Designing an antibody against a soybean saposin B-type domain-containing protein

The target was the saposin B-type domain-containing protein from Glycine max: MSNEIKLIFHHNGKFIQNGNGALEYVDGEFCVWEEVETDLVNVWTPQELCKACRNYVKFVSVCYLVHGIGLQKLENDRDVLSMCQIGLADPKKRSACILIKC

The starting antibody Fv, numbered sequentially along each of VH and VL, was: VH: EVQLVESGGGLVKPGGSLRLSCAASGFTFSKAFMNWVRQAPGKGLEWVGRIYAKEFGGPTDYAAPVKGRFTISRDDSKNTLYLQMNSLKSEDTAVYYCTTPPKNSPTPNVLQYWGQGTLVTVSS VL: QSVLTQPPSVSGAPGQRVTISCTGSSSNIGDGYGVYWYQQLPGTAPKLIIYGNKGRPSGVPDRFSASKSGPSASLAITGLQAEDEADYYCQSGDSSLGGVAVFGTGTKVTVL

Structure prediction before any mutation:
């Protein structure tokens, strides 16, 4: 097997600013895909995960979370590669957090 | 070891109906996306439709040529995928394969495991 | 219905390199979908040989490689062997069809 990560997919919620001025995603639902081969992740993975989680919604934007930096747009193959590389670099978690703004 | 075995193919007249089955083993069927793909004799591969895992409500998608005529269903207690084909046409003549993605695939479109196929012939 | 275009056939002598093009559009390969490749030996079911543009499932030799650029993808077979004689299909999702799968037209590889 090549590289595997956990995908944590948050949907049907909203972004708010917390007390530090950072964005927080609240009132959402989430799904977890364990042991996902990173070569299977692409720009359309969030829509496919959204349909799989029984919550088919129209997206405005898709982001992923980078701890210490914040939300980053997920719009092209380079963004997907960056998300997966960051997720693999954390030996404790080996995960990526994907968030949909409706 | 993942195994997929299609059955139920045969000769049918135009306008007729036929139900295909795909017996599955070697994986957790209830967590799997499932697909049907067909191949007319001497022709290329054509995606027919898919059904999502039961735990996600089991939505279905169909290719335009079969929409409204074909219905995909699953019986997770029997580890069996079905394809109900109604209003059959001569252009539906093909070998029909069931397929499934790798474990934990985030996309239903990766066709890693295939059955041997079952032949459906629609001819008067 | 969207179709990915492949050459009908390519050929090479043993040991040579062959490539198979897969031309899509801005609604499929060009829209960020992964590209998958299948080998179909005569009389058998297709076999996945490339997933996610460049990944190889266990048991697929490293002489099979693939790449993607814009709306197009390519499969390369180096060190061509007689056993590589088969039909090859590319596959993508297509956003104009709601993300459903579309296949390429197929390419027959002949080993001379």
């Amino acid at each position: 097997m090549s590289n595997e990560i956990k995908l944590i997919f948050h949907h049907n919620g909203k972004f708010i600013q917390n007390g530090n001025g950072a964005l927080e995603y609240v009132d959402g639902e989430f799904c977890v895909w364990e042991e996902v081969e990173t070569d299977l992740v692409n720009v359309w993975t969030p829509q496919e995960l959204c349909k799989a989680c029984r919550n088919y919604v129209k997206f405005v934007s898709v982001c992923y979370l980078v701890h210490g930096i914040g939300l980053q747009k997920l719009e092209n193959d380079r963004d997907v590669l960056s998300m997966c590389q960051i997720g693999l670099a954390d030996p404790k978690k080996r995960s990526a957090c994907i968030l949909i703004k409706c | 070891e993942v195994q997929l075995v299609e059955s139920g193919g045969g000769l049918v007249k135009p306008g007729g109906s036929l139900r295909l089955s795909c017996a599955a083993s070697g994986f957790t069927f209830s967590k799997a996306f499932m697909n049907w793909v067909r191949q007319a004799p001497g022709k290329g591969l054509e995606w027919v439709g898919r059904i999502y895992a039961k735990e996600f409500g089991g939505p279905t998608d169909y290719a335009a040529p079969v929409k409204g005529r074909f219905t995909i269903s699953r019986d997770d207690s029997k580890n069996t995928l079905y394809l109900q084909m109604n209003s059959l046409k001569s252009e539906d003549t093909a070998v029909y394969y069931c397929t499934t993605p790798p474990k934990n695939s985030p996309t239903p479109n990766v066709l890693q495991y295939w059955g041997q196929g079952t032949l459906v012939t629609v001819s008067s | 219905q969207s179709v990915l275009t492949q050459p009908p056939s390519v050929s090479g002598a043993p040991g040579q390199r062959v490539t198979i093009s897969c031309t899509g559009s801005s609604s499929n390969i060009g829209d960020g979908y992964g590209v998958y490749w299948y080998q179909q030996l005569p009389g058998t079911a297709p076999k996945l040989i490339i997933y996610g543009n460049k990944g190889r499932p266990s048991g697929v030799p490293d002489r099979f490689s693939a790449s993607k650029s814009g709306p197009s993808a390519s499969l390369a077979i180096t060190g061509l062997q007689a056993e590589d004689e088969a039909d090859y299909y590319c596959q993508s999702g297509d956003s104009s069809l709601g993300g459903v799968a579309v296949f390429g037209t197929g390419t027959k590889v002949t080993v001379l």

All structures and effects described here came from computation, and none was measured in an experiment.

Step 1 made VH Tyr52Phe + VL Tyr33Ile + VL Gly99Ser, and the variant ranked worse than the starting design. VH Tyr52 had rested against the target's Lys51 and Ala52, and VL Tyr33 against its Trp44, while VL Gly99 only grazed its Glu48. The changes removed a hydroxyl, replaced a ring with a branched chain and enlarged a glycine. The new complex could not be modelled reliably, so the cause stayed unclear.

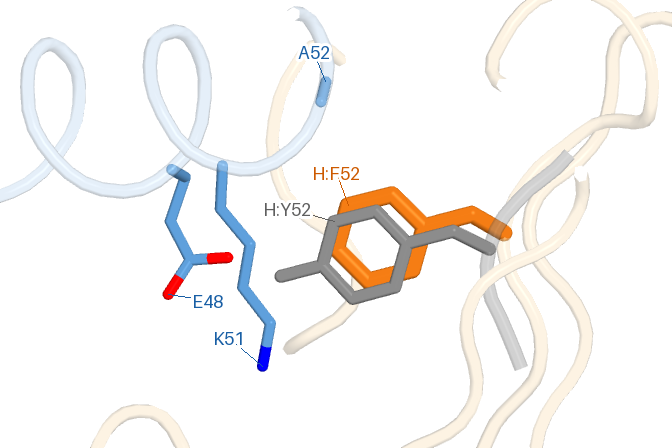
VH Tyr52Phe near the target's Glu48, Lys51 and Ala52, with the old side chain gray, the new one orange and target residues blue. The close-ups each come from a single predicted structure, whose polar contacts are dashed; only those that persist from model to model count as bonds in the text.

Step 2, VH Pro106Glu + VL Tyr33Trp, was predicted to bind far worse. VH Pro106, in CDR-H3, had nestled among the target's Val36, Leu40 and Thr45. No dependable model emerged, but a charged glutamate would be expected to suit that largely nonpolar patch poorly. The larger ring beside the target's Trp44 may also have mattered.

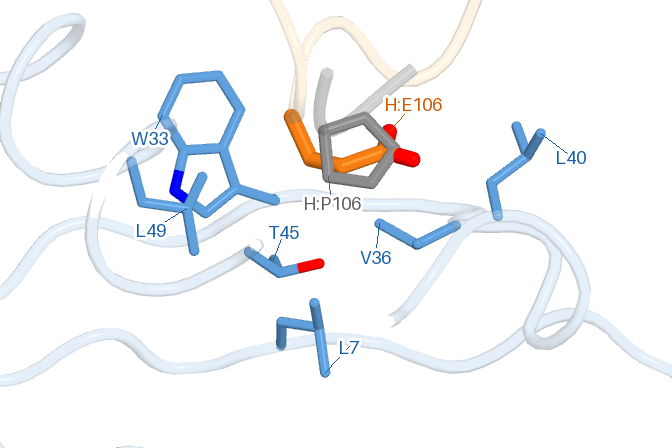
VH Pro106Glu with the target's Leu7, Trp33, Val36, Leu40, Thr45 and Leu49.

In step 3, VH Tyr52Leu + VH Phe56Tyr gave a poorer predicted binder. Both positions lie in CDR-H2. VH Leu52 still reached the target's Lys51 but no longer its Ala52, and VH Tyr56 kept the phenylalanine's contacts with the target's Ala52 and Cys53 but lost Trp33. The thinner packing probably explained the decline.

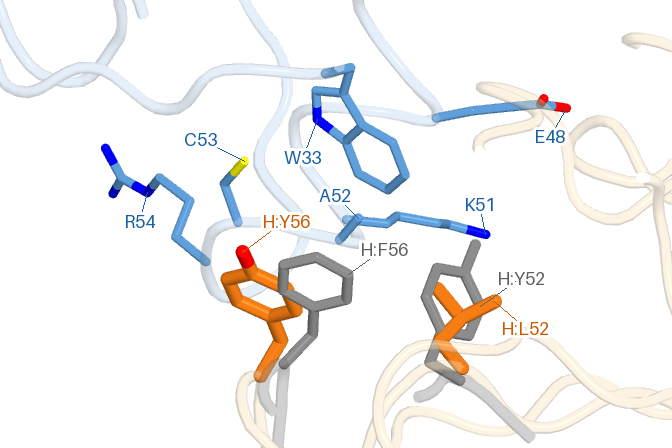
VH Tyr52Leu and VH Phe56Tyr with the target's Trp33, Glu48 and Lys51 to Arg54.

Step 4 combined VH Asn104Met + VH Ser105Pro + VL Ser95Asp and ranked far worse. VH Asn104 had hydrogen-bonded to the backbone of the target's Glu34, which a methionine side chain is ill equipped to do. VH Ser105 had been only lightly engaged, and VL Ser95 had touched the target's Trp44. The variant's placement was too uncertain to show which change hurt.

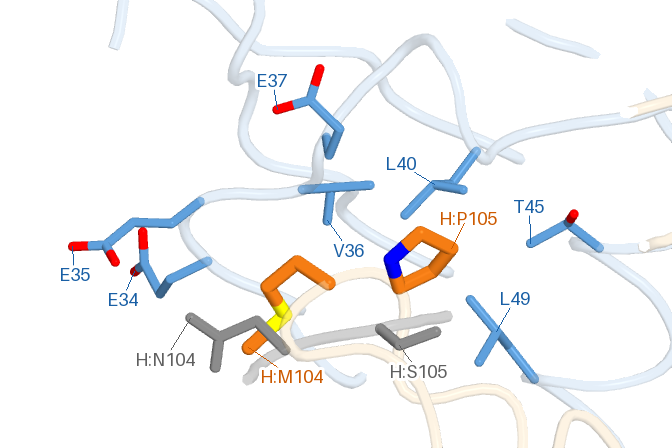
VH Asn104Met and VH Ser105Pro with the target's Glu34 to Glu37, Leu40, Thr45 and Leu49.

With VH Phe56Ala + VL Tyr51Gln + VL Ser95Arg, step 5 was predicted to bind far better and became the best design so far. VH Ala56 gave up the ring's contacts with the target's Trp33 and Cys53, kept Ala52, and formed a backbone hydrogen bond to the target's Tyr56. At a framework position, VL Gln51 retained the target's Leu40 but let go of Glu37 and Asp39. VL Arg95 lay against the target's Trp44, and arginine's long, flat-ended side chain generally suits an indole ring. Shedding aromatic bulk may have let the antibody seat more comfortably, although no single change could be credited.

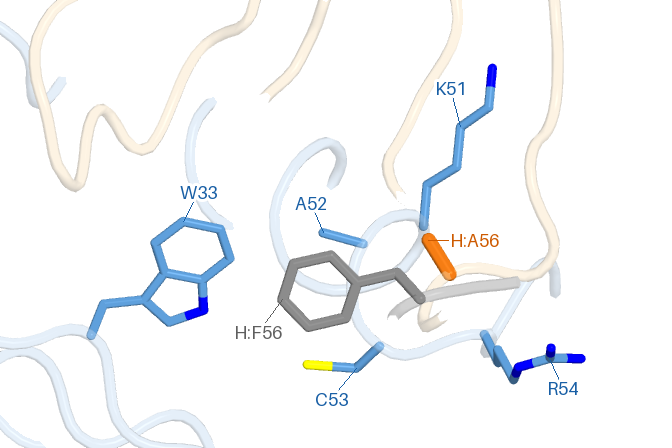
VH Phe56Ala with the target's Trp33 and Lys51 to Arg54.

Step 6 applied VH Pro106Gly + VL Tyr33Arg to this new design, yielding a far poorer predicted binder with no trustworthy pose. Glycine removed the proline ring from the target's Val36, Leu40 and Thr45, while arginine replaced the tyrosine beside its Trp44. Together with step 2, this suggested that the patch needed a compact nonpolar side chain, though VL position 33 changed both times.

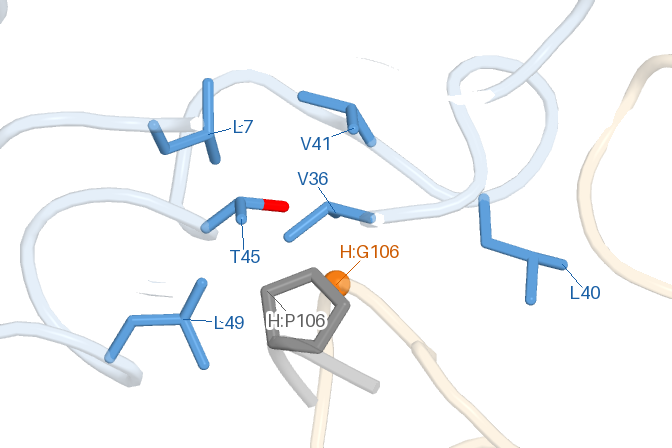
VH Pro106Gly with the target's Leu7, Val36, Leu40, Val41, Thr45 and Leu49.

VH Ala56Phe + VL Val35Phe, tried in step 7, ranked far worse than the best design so far. The restored VH Phe56 regained the target's Trp33 but lost the backbone bond to its Tyr56. VL position 35 made no lasting target contact with either residue, so any effect there was presumably indirect. Added packing, including VH Pro102 against the target's Leu40, did not compensate.

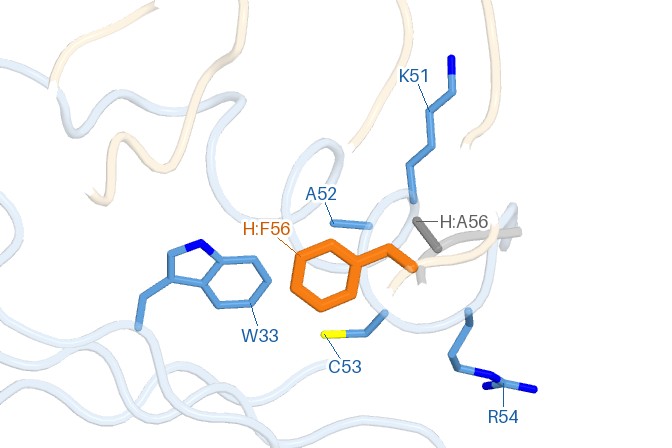
VH Ala56Phe with the target's Trp33 and Lys51 to Arg54.

Step 8 introduced VL Gly34Ala + VL Tyr36Glu + VL Gly55Tyr, and the result was predicted to bind worse. VL Ala34 still just brushed the target's Asn42, VL Glu36 lost a faint contact with its Leu40, and VL Tyr55 settled against its Asp39. Elsewhere, VH Lys103 gained a salt bridge to the target's Glu35 and VH Pro102 met Leu40. However, VL Lys68 lost its salt bridge to the target's Asp77, and VL Asp31 its packing against Trp44. Those losses apparently outweighed the gains.

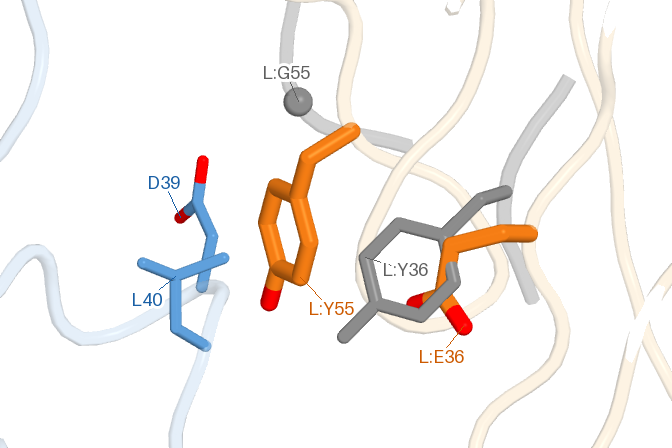
VL Gly55Tyr and VL Tyr36Glu with the target's Asp39 and Leu40.

Step 9, VH Ala56Phe + VL Tyr33Phe + VL Gln51Tyr, produced a far poorer predicted binder. The restored rings at VH 56 and VL 51 recovered their original contacts, and VL Phe33 stayed against the target's Trp44. Yet the backbone bond to the target's Tyr56 vanished again. With step 7, this pointed toward a small residue at VH 56 and showed that more contact need not improve a ranking.

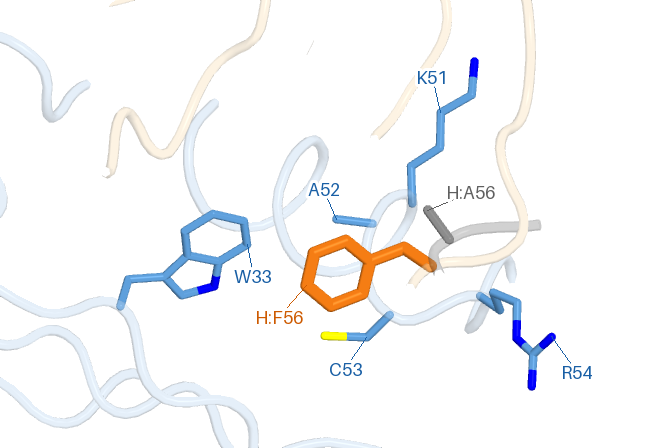
VH Ala56Phe beside the target's Trp33, Lys51, Ala52, Cys53 and Arg54.

In step 10, VH Tyr52Gly + VH Ser105Thr + VL Asp31Gly ranked far worse. In the best design so far, VH Tyr52 hydrogen-bonded to the target's Glu48 besides touching its Lys51 and Ala52, and glycine did none of this. VH Asp61 and VH Pro59 also lost hold of the target's Lys51, and VH Ala56 lost its backbone bond, suggesting that the tyrosine supported this whole region. VH Thr105 remained peripheral, and VL Gly31 kept a backbone bond to the target's Trp44 without the packing.

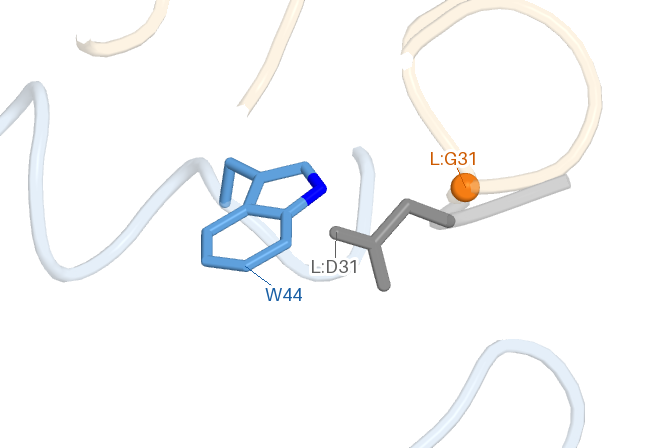
VL Asp31Gly with the target's Trp44.

Step 11 tested VH Asn104Tyr + VL Asp31Tyr + VL Gly32His, which was predicted to bind far worse. Rings replaced the asparagine bonded to the target's Glu34 backbone and the small CDR-L1 residues near its Asn42, Val43 and Trp44. Crowding was plausible, but the model was too uncertain to confirm it.

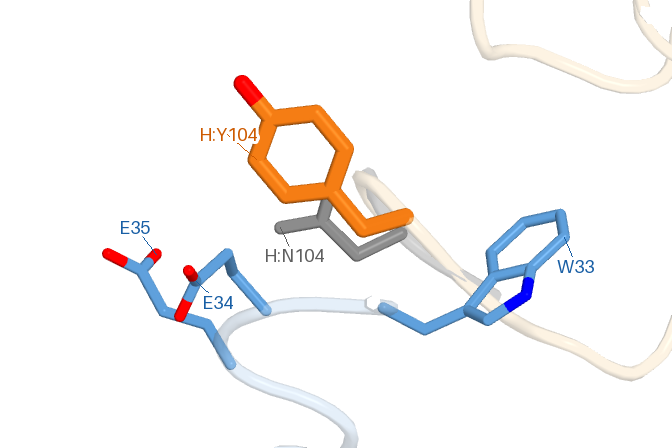
VH Asn104Tyr with the target's Trp33, Glu34 and Glu35.

A design with VH Arg50Asp + VH Gly57Ile + VL Tyr36Ile, step 12, was a far poorer predicted binder. VH Arg50 had formed a salt bridge with the target's Glu48, despite the like charge of the target's Lys51 nearby, and aspartate made no stable contact. VH Ile57 skimmed the target's Lys51 instead of its Arg54 and Tyr56, and VL Ile36 lost touch with its Leu40. VH Ala56's backbone bond also disappeared. Charge reversal and added bulk may both have unsettled CDR-H2.

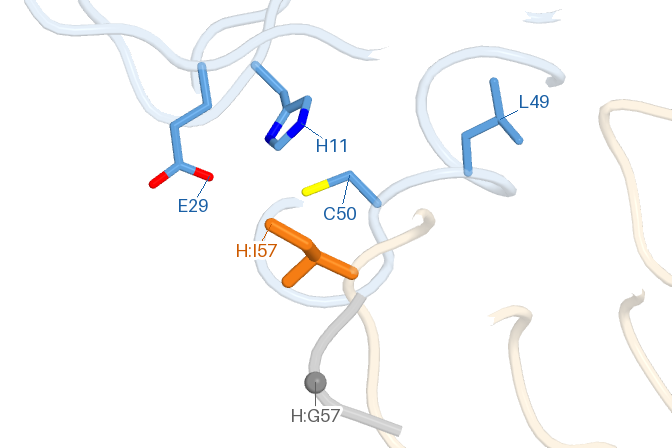
VH Gly57Ile, with the old binder laid onto the new pose, and the target's His11, Glu29, Leu49 and Cys50.

Step 13 made VH Thr107Ile + VL Asp31Asn + VL Gln51Ile and ranked far worse. VH Thr107, bonded to the target's Glu48 at the start, by now only grazed its Leu40. VL Gln51 had leaned on that leucine, and VL Asp31 on the target's Trp44. With no reliable structure for the variant, the contacts left the decline unexplained.

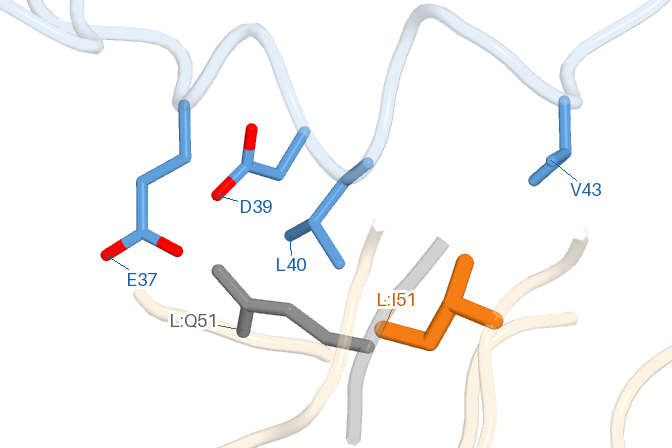
VL Gln51Ile with the target's Glu37, Asp39, Leu40 and Val43.

In step 14, VH Asn104Lys + VH Ser105Leu + VH Thr107Leu was predicted to bind far worse. VH Lys104 traded the bond to the target's Glu34 backbone for a salt bridge with Glu35. VH Leu105 reached the target's Trp33, Val36, Leu40 and Leu49, and VH Leu107 also met Leu49. Meanwhile, VH Tyr52 slipped off the target's Ala52 and VH Ala56 lost its backbone bond. The bulkier CDR-H3 may have won its contacts by displacing CDR-H2.

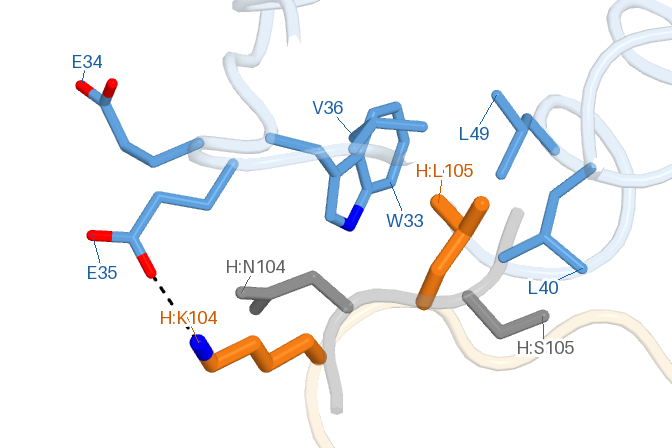
VH Asn104Lys and VH Ser105Leu with the target's Trp33 to Val36, Leu40 and Leu49.

Step 15, VH Thr107Gly + VL Asp31Ala + VL Tyr33Leu, gave a better predicted binder, and all three changes were carried forward. VL Leu33 kept the contact with the target's Trp44 and added a backbone hydrogen bond to its Asn42. VL Ala31 gave up Trp44 and merely brushed the target's Val43, VH Gly107 lay lightly near its Glu48, and VH Tyr52 lost its Ala52 contact. Smaller side chains may have let the backbones approach, but the contributions were not separated.

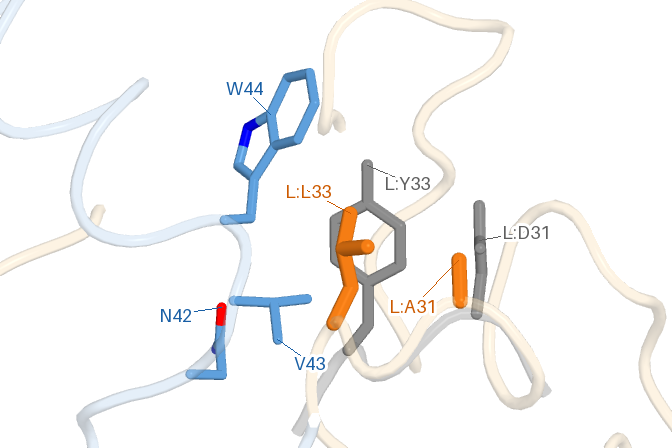
VL Tyr33Leu and VL Asp31Ala with the target's Asn42, Val43 and Trp44.

VH Gly57Ala + VH Val110Tyr, in step 16, ranked far worse than this updated design and could not be placed with confidence. VH Gly57 had sat at the edge of the target's Arg54, and VH Val110 against its Leu40. The loop may have needed glycine's flexibility, consistent with step 12, or tyrosine may have been too large beside Leu40.

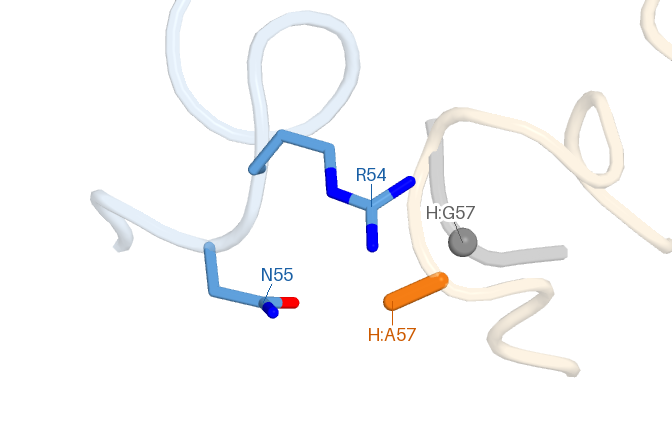
VH Gly57Ala, with the variant laid onto the earlier design's pose, near the target's Arg54 and Asn55.

Step 17 paired VH Ala53Phe + VH Leu111Phe, was predicted to bind better, and was kept. VH Phe53 reached the target's Trp33, which the alanine had not, while VH position 111 stayed out of contact. In addition, VH Pro102 met the target's Leu40, VH Pro106 its Leu7, and VL Gly32 formed a backbone-to-backbone hydrogen bond with its Val43. Position 53 seemed a better place than 56 from which to offer Trp33 a ring, though an indirect contribution from VH Phe111 remained possible.

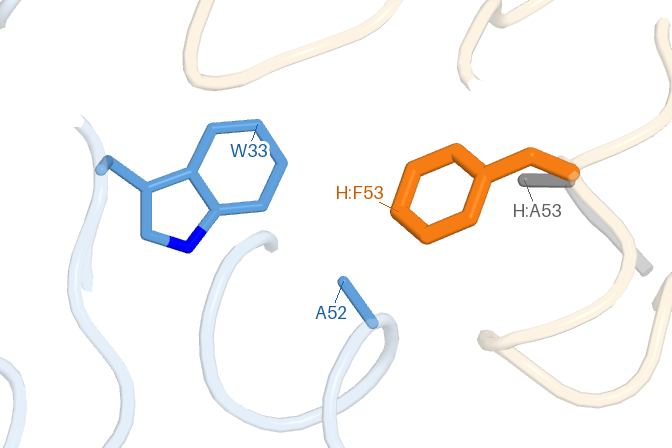
VH Ala53Phe with the target's Trp33 and Ala52.

The best design overall carried the changes from steps 5, 15 and 17. It ranked far better than the start and had a confidently predicted interface.

Its sequence was: VH: EVQLVESGGGLVKPGGSLRLSCAASGFTFSKAFMNWVRQAPGKGLEWVGRIYFKEAGGPTDYAAPVKGRFTISRDDSKNTLYLQMNSLKSEDTAVYYCTTPPKNSPGPNVFQYWGQGTLVTVSS VL: QSVLTQPPSVSGAPGQRVTISCTGSSSNIGAGLGVYWYQQLPGTAPKLIIQGNKGRPSGVPDRFSASKSGPSASLAITGLQAEDEADYYCQSGDRSLGGVAVFGTGTKVTVL

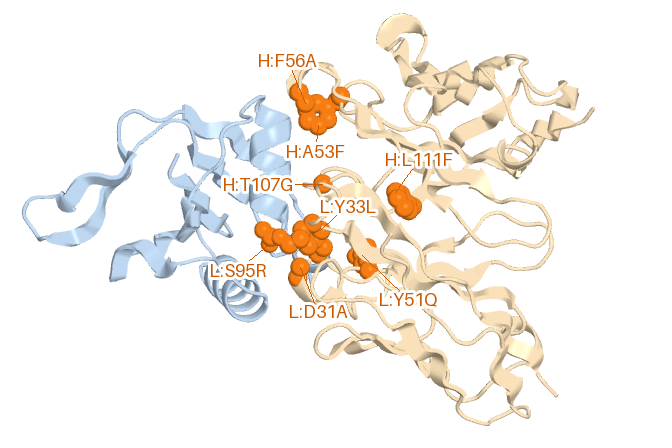
The whole final complex, with the target pale blue, the binder pale orange and side chains that differ from the start as orange spheres.

The predictions favored a binder that covered three nonpolar sites on the target. Trp33 was met by the aromatic VH Phe33 and Phe53, the patch around Leu40 by the compact VH Pro102, Pro106 and Val110, and Trp44 by VL Leu33 and Arg95. Polar partners surrounded these sites: VH Arg50 and Tyr52 for the target's Glu48, VH Asp61 for its Lys51, VL Lys68 for its Asp77, VL Gln51 for its Glu37, and VH Asn104 for its Glu34 backbone. Small residues at VH 56, 57 and 107 and VL 31 and 32 were favored, probably because they left room for backbone hydrogen bonds such as those the final design made to the target's Asn42, Val43 and Arg54.

Since changes always came in groups, the cautions are inferences too. The predictions argued against adding bulk at those small positions, replacing VH Tyr52, Asn104 or Pro106, reversing the charge at VH 50, and gaining contacts in one loop at the cost of hydrogen bonds and salt bridges elsewhere.